# Shaping an antibody Fv against a halobacterial ArsR family regulator

An exposed valine on a β-strand stood at the heart of this site, offering both a greasy side chain to pack against and a backbone to hydrogen-bond with. It belongs to an ArsR family transcriptional regulator from Halobacteria, the target for an antibody Fv. Every structure and binding effect described here was computed rather than measured.

Target sequence: MTDQGRKSSGEFESKVTDEDVLAVLEDAETPVLTAGLVAEELPVTSKAVYYRLRNLHDEGRVGQLEVGARAVVWWSTDESE

Starting Fv: VH: QVQLQQPGAEVVKPGASVRLSCKASGYTFTTYFFNWVKQRPGQGLEWIGNIFPFLGVINHNEKFKSKATLTADTSSSTAYMQLSSLTSDDSAVYYCAREDVRKRPRIYWGQGTTLTVSS VL: DVQMTQSPASLSVSVGETVTITCRASENIDELDAWYQQKQGKSPQLLVYATSKLAAGVPSRFSGSGSGTQYSLKINSLQSEDFGSYYCQHSKNALWTFGSGTKLEIK

Structure prediction before any mutation:
């Protein structure tokens, strides 16, 4: 039985936030990542990361590029410092 | 400095194959698109295709899909294009161009390889 | 597939004249990705990106404009170093399409 804190959450493990996803993108050694590669750094599935990335893209906070069949890369637009 | 190294010229016989190279410097070789462009003498630019080594993704202009095979060797930071079944129509300058994914356009062109298909 | 039709195919002009080169897309596009200048025997050089933004080091006598299906490169007060070939480029998901090209010749 998984005890991820999904129901009583808001705390440590259920607190994967937009900022957590952006931090993975910003800290990466590569300029872009896939949703799967982001998910390797977070306690969530790649599917969950993909939907969060889509929402961040709709908000203008990440860029995306389809690079081939079923392959999409993502980056943070907030890296311009 | 950001330069792509291509051999200056290649001379090959009709019916043969040739592999053209595009050597890039740097640790981040895998995270750029490498585009290939054909230009026959006195003619315009034709996009052949590209490779994104980070994911091993290859895209082709449909016209060149059976003519050109694109590969990359991460250990040597080199992109390759193999042209098969060469004819005189394949005589051209072939450019490689590196393209940054995140910012448009950060494109760095190689000097081109002049391919001559001659008996 | 988007096709890019470029006009004129060639143009003979004198130093000091103003030149406009056009690129028409076969369907509406969000923006034109690039204009390149190519001198004989040399690699293409970026002049304009994102329809109207000048690349670093490009003289202000160059300008790009357009929207939808119609895009233009303008060269004010043409200089002798401006002769050569010009190409527009569209990119869709990193797939490139070039215009047919314009040769700009001295008269």
């Amino acid at each position: 039985m998984t005890d991820q804190g999904r129901k009583s959450s808001g705390e440590f493990e259920s607190k994967v936030t937009d900022e957590d996803v952006l931090a993975v993108l910003e800290d990466a050694e590569t300029p872009v990542l896939t949703a799967g590669l982001v998910a390797e750094e977070l306690p969530v599935t790649s599917k969950a990361v993909y939907y969060r990335l889509r929402n961040l893209h709709d908000e203008g906070r990440v860029g995306q590029l389809e690079v081939g069949a079923r392959a999409v890369v993502w980056w943070s637009t907030d890296e311009s410092e | 400095q950001v330069q792509l190294q291509q051999p200056g010229a290649e001379v090959v016989k009709p019916g043969a194959s040739v592999r053209l190279s595009c050597k890039a410097s740097g640790y981040t070789f895998t995270t750029y698109f490498f585009n290939w462009v054909k230009q026959r003498p006195g003619q315009g630019l034709e996009w052949i295709g590209n490779i994104f080594p980070f994911l091993g993704v290859i895209n082709h202009n449909e016209k060149f899909k059976s003519k050109a095979t694109l590969t990359a060797d991460t250990s040597s930071s080199t992109a390759y294009m193999q042209l098969s079944s060469l004819t005189s129509d394949d005589s051209a300058v072939y450019y490689c161009a590196r393209e940054d994914v995140r910012k448009r356009p950060r494109i760095y062109w190689g000097q081109g390889t002049t391919l001559t298909v001659s008996s | 597939d988007v096709q890019m039709t470029q006009s004129p195919a060639s143009l003979s002009v004198s130093v000091g004249e103003t030149v406009t080169i056009t690129c028409r897309a076969s369907e509406n596009i969000d923006e034109l990705d690039a204009w390149y200048q190519q001198k004989q025997g040399k690699s293409p050089q970026l002049l304009v990106y994102a329809t109207s933004k000048l690349a670093a080091g490009v003289p202000s006598r160059f300008s790009g404009s357009g929207s939808g299906t119609q895009y233009s490169l303008k060269i004010n007060s043409l200089q002798s170093e401006d002769f050569g070939s010009y190409y527009c480029q569209h990119s869709k998901n990193a797939l490139w399409t070039f215009g047919s090209g314009t040769k700009l010749e001295i008269k």

Numbering runs sequentially along each chain, with no antibody scheme applied. In the starting model that valine, target Val67, was surrounded by heavy-chain Phe33, Phe52 and Val57, while heavy-chain Asn59 bonded to its backbone. CDR-H3 covered a neighbouring patch formed by target Pro31, Val32, Leu65 and Trp75. Each trial was built on the best design so far, which I call the template.

## 1. Heavy-chain F52G, F54Y, L55F and R102L

In CDR-H2, Phe52 lay against target Val67, Phe54 against target Thr30 and Leu37, and Leu55 against target Thr34. Arg102 of CDR-H3 stretched over target Pro31, Val32 and Trp75 and formed a salt bridge with Glu79. The verdict on these swaps was greatly reduced predicted binding.

The variant had no reliable pose. Removing the ring at heavy-chain position 52 plausibly left a hole, although any of the swaps could have contributed.

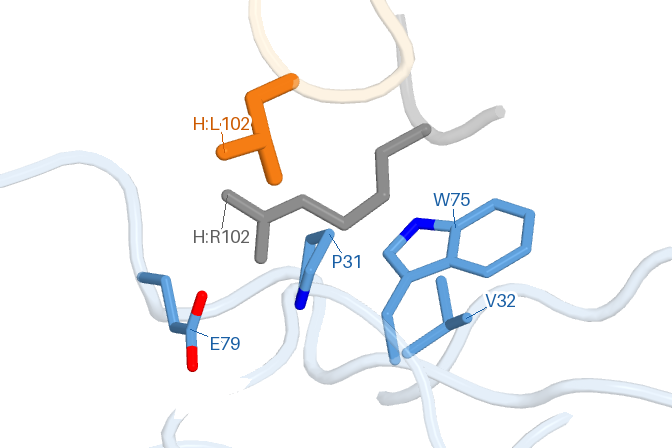
Heavy-chain R102L, with the variant laid onto the template's pose, showing the old side chain in gray, the new one in orange, and target Pro31, Val32, Trp75 and Glu79 in blue. Throughout, dashed lines are the polar contacts of just the one model drawn; only those that persist from model to model count as bonds in the text.

## 2. Heavy-chain T31V, F33L, R102E and P105D

In CDR-H1, Thr31 rested on target Thr30 and Pro31, and Phe33 on target Val67. In CDR-H3, Arg102 covered the patch around target Trp75, while Pro105 had no lasting contact. The set was annotated as strongly affinity-reducing in the prediction.

No trustworthy complex emerged. I suspect the charge reversal, which would put a carboxylate near target Glu79, but it was not tested alone.

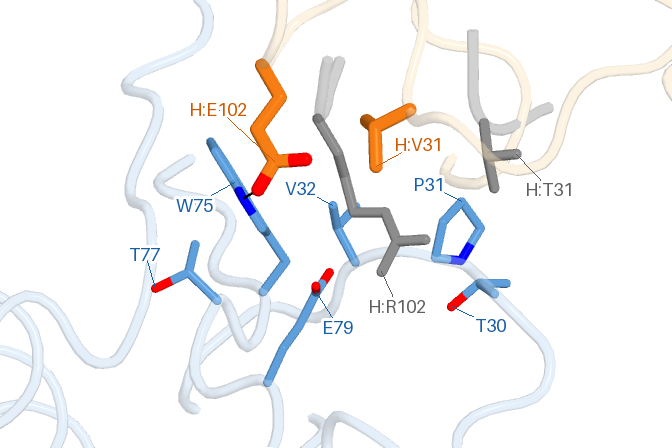
Heavy-chain R102E and T31V, with target Thr30, Pro31, Val32, Trp75, Thr77 and Glu79.

## 3. Heavy-chain Y27F and L55Y, light-chain N93S

Heavy-chain Tyr27 in CDR-H1 made no steady contact, heavy-chain Leu55 sat on target Thr34, and light-chain Asn93 in CDR-L3 grazed target Glu66. The call here was that predicted binding went down.

The pose was too uncertain to interpret. A tyrosine may be too bulky for the leucine's place, though that is only a guess.

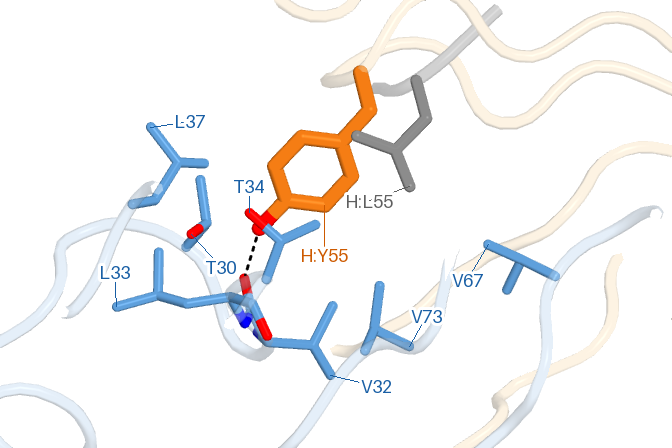
Heavy-chain L55Y among target residues including Val32, Leu33, Thr34 and Leu37.

## 4. Heavy-chain T31G, F33W and N59D, light-chain N93D

Heavy-chain Phe33 and Asn59, the latter in CDR-H2, held target Val67 by its side chain and backbone respectively. Heavy-chain Thr31 met target Thr30 and Pro31, and light-chain Asn93 brushed target Glu66. The computed verdict was much weaker binding.

Again the Fv could not be placed with confidence. Crowding by the indole and new negative charge near target Glu66 were both plausible causes.

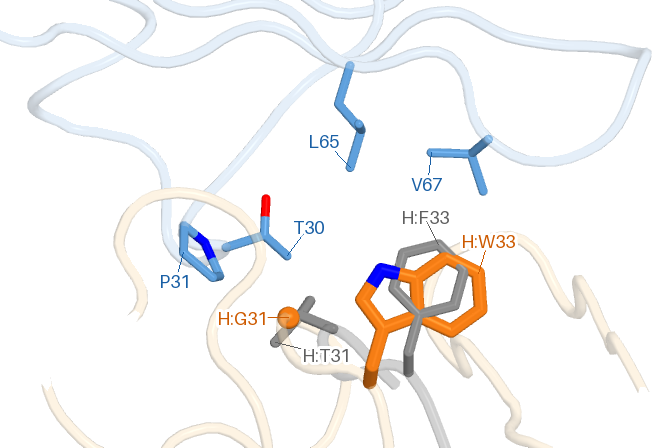
Heavy-chain F33W and T31G, with target Thr30, Pro31, Leu65 and Val67.

## 5. Heavy-chain T31D and V57T, light-chain N93D

Heavy-chain Thr31 touched target Thr30 and Pro31, Val57 of CDR-H2 leaned on target Val67, and light-chain Asn93 just reached target Glu66. The prediction marked this combination as affinity-reducing.

Heavy-chain Asp31 kept only target Pro31, and heavy-chain Thr57 shifted to target Gly68. Light-chain Asp93 pressed against target Glu66, so repulsion between like charges probably added to the lost packing.

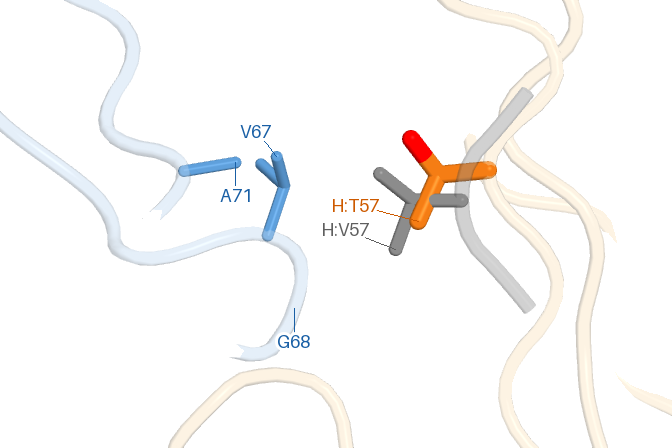
Heavy-chain V57T beside target Val67, Gly68 and Ala71.

## 6. Heavy-chain F33L

This swap replaced only the CDR-H1 ring that lay on target Val67. The call was that predicted binding went up, and the variant became the template.

Heavy-chain Leu33 only skimmed target Leu65 and Val67, and heavy-chain Val57 lost its packing on that valine. Lighter contact does not explain a gain, but a smaller side chain may have let the surrounding loops settle more comfortably. The same swap had been part of trial 2, where its companions evidently masked any benefit.

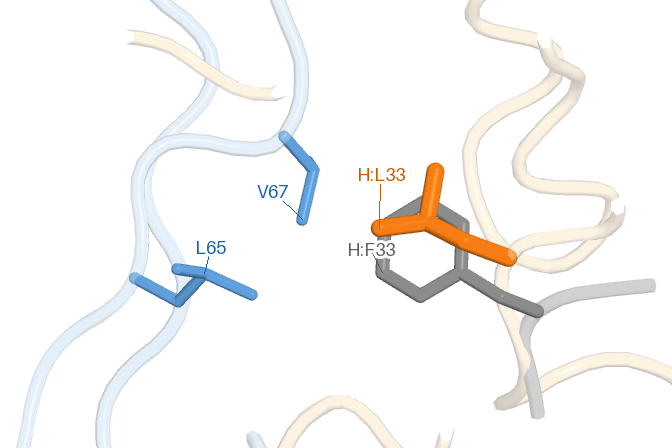
Heavy-chain F33L beside target Leu65 and Val67.

## 7. Heavy-chain L33F, I58V, E99S and D100S

Heavy-chain Leu33, lightly touching target Leu65 and Val67, went back to phenylalanine. Ile58 in CDR-H2 and Glu99 and Asp100 in CDR-H3 had no persistent target contacts. The verdict was sharply reduced binding in the model.

There was no dependable pose to inspect. The reversion presumably undid the previous gain, and losing the acidic pair may also have altered the shape of CDR-H3.

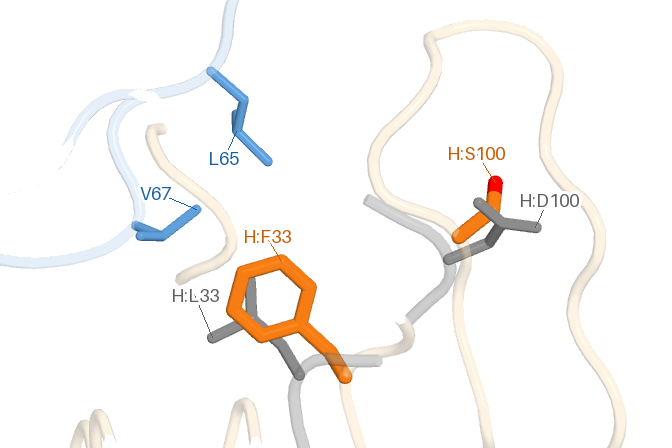
Heavy-chain L33F and D100S, with target Leu65 and Val67.

## 8. Heavy-chain T28D and R106S, light-chain K53N and N93G

Light-chain Asn93 was by now packed against target Glu66. Thr28 in CDR-H1, Arg106 in CDR-H3 and Lys53 in CDR-L2 made no steady contact. These swaps were annotated as enhancing predicted affinity, and all were carried forward.

Light-chain Gly93 grazed target Leu65 and Glu66, while the other new residues stayed off the interface. Heavy-chain Phe54 picked up target Val32, and heavy-chain Arg102 lost a hydrogen bond to the backbone of target Pro31. Glycine may have helped CDR-L3 fit along the strand, but this trial did not isolate it.

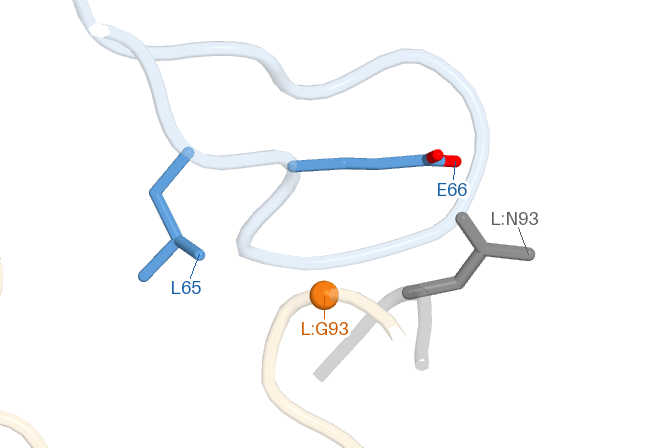
Light-chain N93G beside target Leu65 and Glu66.

## 9. Heavy-chain F34W, R104P and P105E

Neither Phe34 in CDR-H1 nor Arg104 and Pro105 in CDR-H3 engaged the target consistently. The call was that modelled binding rose, and this design became the template.

The replacements made no steady contacts either, so the interface offered no explanation. An indirect effect on loop shape or internal packing seemed possible.

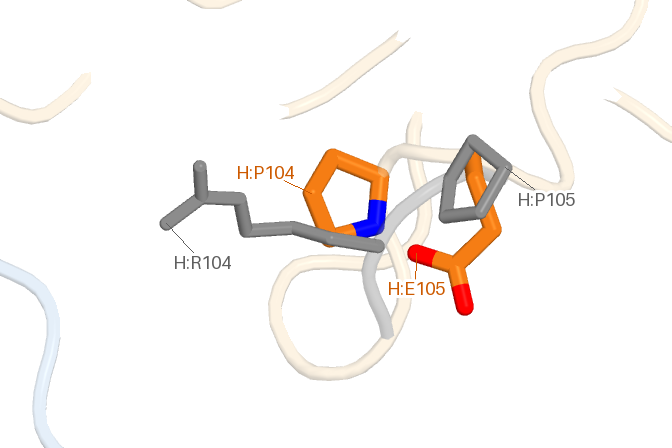
Heavy-chain R104P and P105E, with no target residue near enough to draw.

## 10. Light-chain G93A

This swap added a methyl group where light-chain Gly93 brushed target Leu65 and Glu66. The verdict was reduced predicted binding.

The alanine packed against target Glu66 and Gly68 and made a backbone hydrogen bond with the latter. However, heavy-chain Asn59 lost its bond to target Val67, and light-chain Ala94 lost its backbone bond to target Glu66. I infer that the loop shifted along the strand, giving up more than it gained.

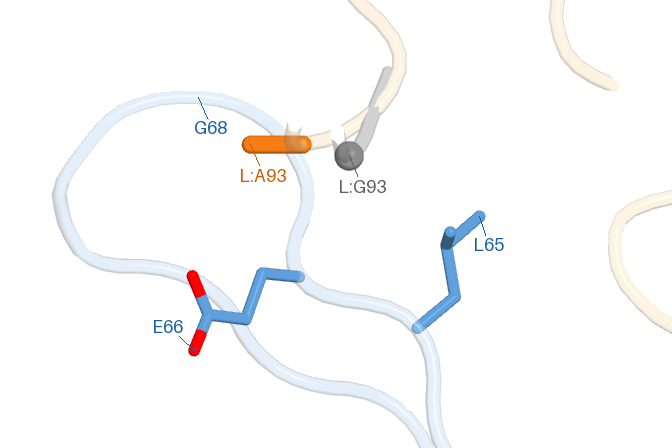
Light-chain G93A beside target Leu65, Glu66 and Gly68.

## 11. Heavy-chain T31W, N59W, V101I and R102T

Heavy-chain Thr31 sat on target Thr30 and Pro31, and heavy-chain Asn59 bonded to target Val67. In CDR-H3, Val101 touched target Leu65, and Arg102 spanned target Pro31, Val32 and Trp75. The computed annotation was strongly affinity-reducing.

Packing remained plentiful. Heavy-chain Trp31 kept its predecessor's partners, heavy-chain Trp59 covered target Glu66 through Gly68, and heavy-chain Ile101 added target Val73 and Trp75. But the asparagine's hydrogen bond was gone, heavy-chain Thr102 reached only target Trp75, and heavy-chain Phe52 traded target Val73 for Val32. Those losses probably mattered more than the added bulk, though no single swap could be blamed.

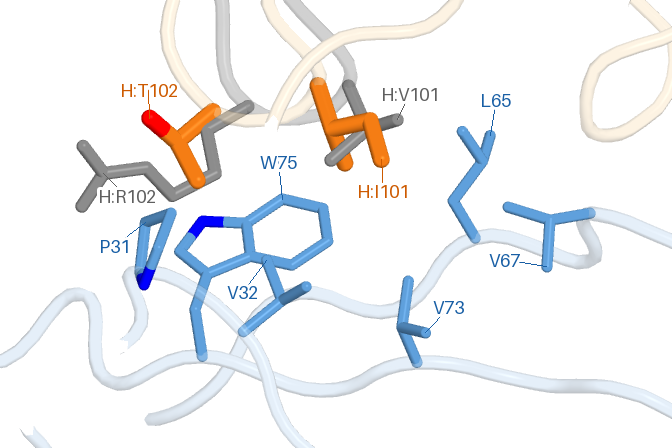
Heavy-chain V101I and R102T, with target Pro31, Val32, Leu65, Val67, Val73 and Trp75.

## 12. Heavy-chain L55Q

Heavy-chain Leu55, resting on target Thr34, became a polar amide. The call was that expected binding fell.

The glutamine still touched target Thr34, so the contacts alone did not account for the drop. With target Leu37, Val67 and Val73 nearby, it probably paid for shedding water without finding a hydrogen-bond partner.

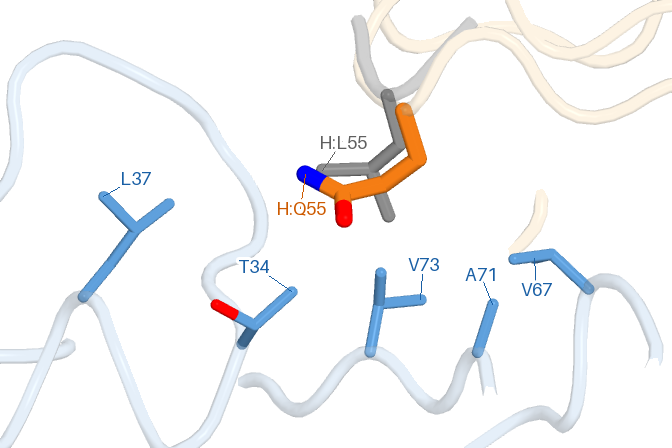
Heavy-chain L55Q, with target Thr34, Leu37, Val67, Ala71 and Val73.

## 13. Heavy-chain V57I

In this template, heavy-chain Val57 made only glancing contact with target Val67, Gly68 and Ala71. The swap was annotated as affinity-neutral in the prediction, and the template kept its valine.

The isoleucine packed against target Val67, and heavy-chain Val101 gained target Trp75. There appeared to be room for an extra carbon here, but little reward for supplying it.

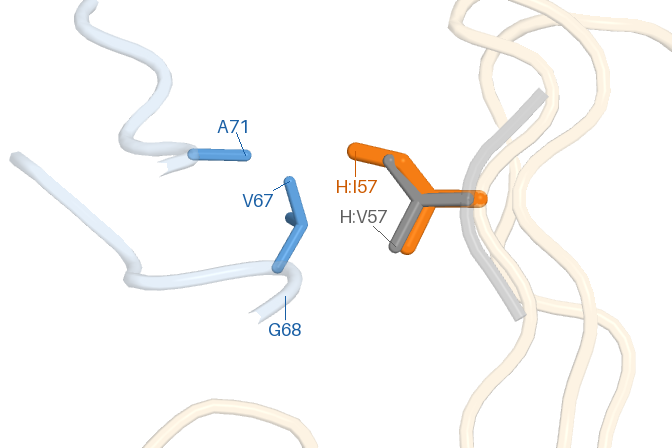
Heavy-chain V57I beside target Val67, Gly68 and Ala71.

## 14. Heavy-chain L33H

Heavy-chain Leu33 now only grazed target Leu65. The verdict on replacing it with histidine was weaker predicted binding.

The histidine lay on target Val67 and hydrogen-bonded to its backbone, and heavy-chain Thr31 gained target Val32. Yet light-chain Ala94 lost its backbone bond to target Glu66. Like phenylalanine, histidine made closer contact than leucine and fared worse, suggesting that a ring here disturbs the neighbouring fit.

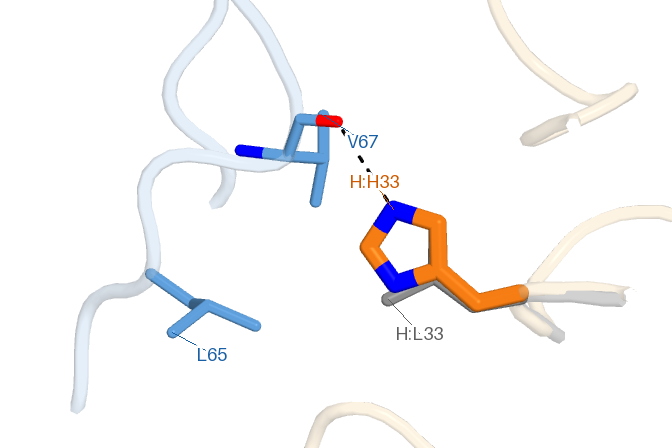
Heavy-chain L33H beside target Leu65 and Val67.

## 15. Heavy-chain L55F and R102K, light-chain G93S and A94S

Heavy-chain Leu55 met target Thr34, and heavy-chain Arg102 covered target Pro31, Val32 and Trp75. Light-chain Gly93 skimmed target Leu65 and Glu66, while light-chain Ala94 bonded to the backbone of target Glu66 and touched Val67. The call was that predicted binding dropped steeply.

The lysine kept the arginine's packing, and the phenylalanine spread across target Val32, Leu33, Thr34 and Val73, while heavy-chain Phe52 lost that last residue. Light-chain Ser93 hydrogen-bonded to target Glu66 and Gly68, but the bonds from heavy-chain Asn59 and light-chain position 94 disappeared. The resemblance to trial 10 made that exchange a likely contributor, though the swaps could not be separated.

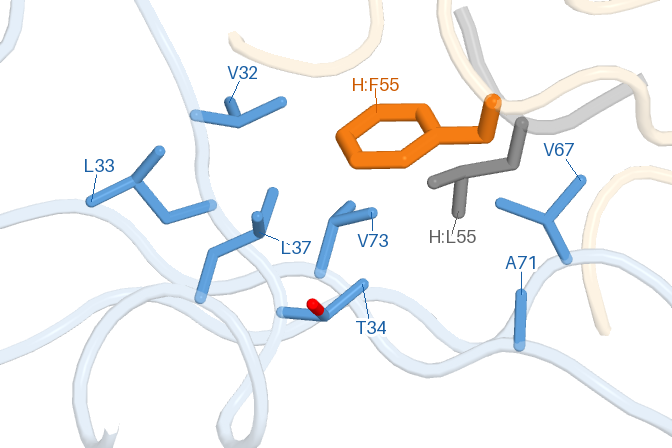
Heavy-chain L55F among target residues including Val32, Leu33, Thr34 and Val73.

## 16. Heavy-chain F52I

The ring of heavy-chain Phe52 bridged target Val67 and Val73. The verdict was greatly reduced binding in the prediction.

Isoleucine retained only target Val67. Being hydrophobic was apparently not enough, since spanning both valines seemed to need the reach and flat face of the ring.

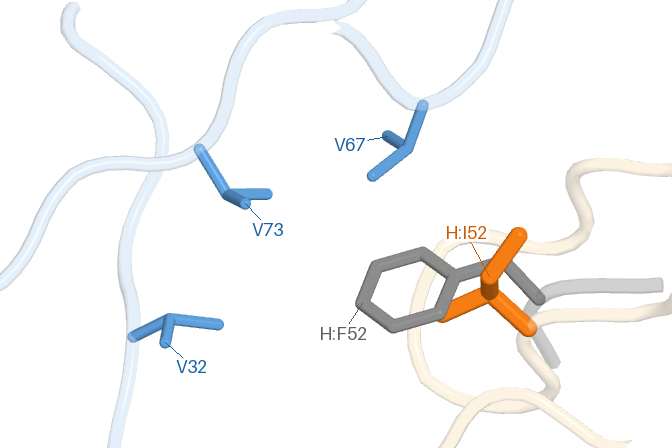
Heavy-chain F52I, with target Val32, Val67 and Val73.

## The final design and what the target wants

The best design was the template from trial 9, predicted to bind far better than the start and with a confidently modelled interface. It carried heavy-chain T28D, F33L, F34W, R104P, P105E and R106S, together with light-chain K53N and N93G.

Final Fv: VH: QVQLQQPGAEVVKPGASVRLSCKASGYDFTTYLWNWVKQRPGQGLEWIGNIFPFLGVINHNEKFKSKATLTADTSSSTAYMQLSSLTSDDSAVYYCAREDVRKPESIYWGQGTTLTVSS VL: DVQMTQSPASLSVSVGETVTITCRASENIDELDAWYQQKQGKSPQLLVYATSNLAAGVPSRFSGSGSGTQYSLKINSLQSEDFGSYYCQHSKGALWTFGSGTKLEIK

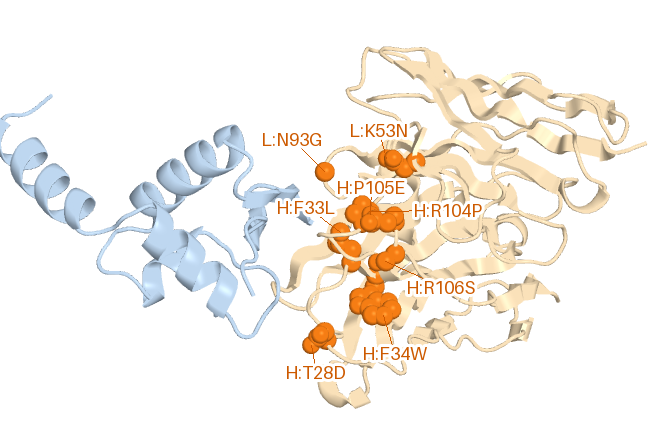
The whole final complex, with the target in pale blue, the binder in pale orange and the side chains that differ from the start as orange spheres.

The predictions favored a hydrophobic CDR-H2, with an aromatic ring at heavy-chain position 52 across target Val67 and Val73, and leucine at heavy-chain position 55 against target Thr34. Heavy-chain Thr31, Phe54 and Val101 extended the packing over target Thr30, Pro31, Leu37 and Leu65, and the long side chain of heavy-chain Arg102 covered target Pro31, Val32 and Trp75. None of these supporting residues was tested alone.

The predictions also favored holding the target strand by its backbone, through heavy-chain Asn59 to target Val67 and light-chain Ala94 to target Glu66. The best arrangement paired those bonds with unobtrusive neighbours, leucine at heavy-chain position 33 and glycine at light-chain position 93.

They disfavored rings at heavy-chain position 33, a polar residue at heavy-chain position 55 and, less certainly, acidic side chains facing target Glu66 or Glu79. Above all, extra contacts did not improve predicted binding when they came at the cost of those backbone hydrogen bonds or the aromatic bridge between the target's valines.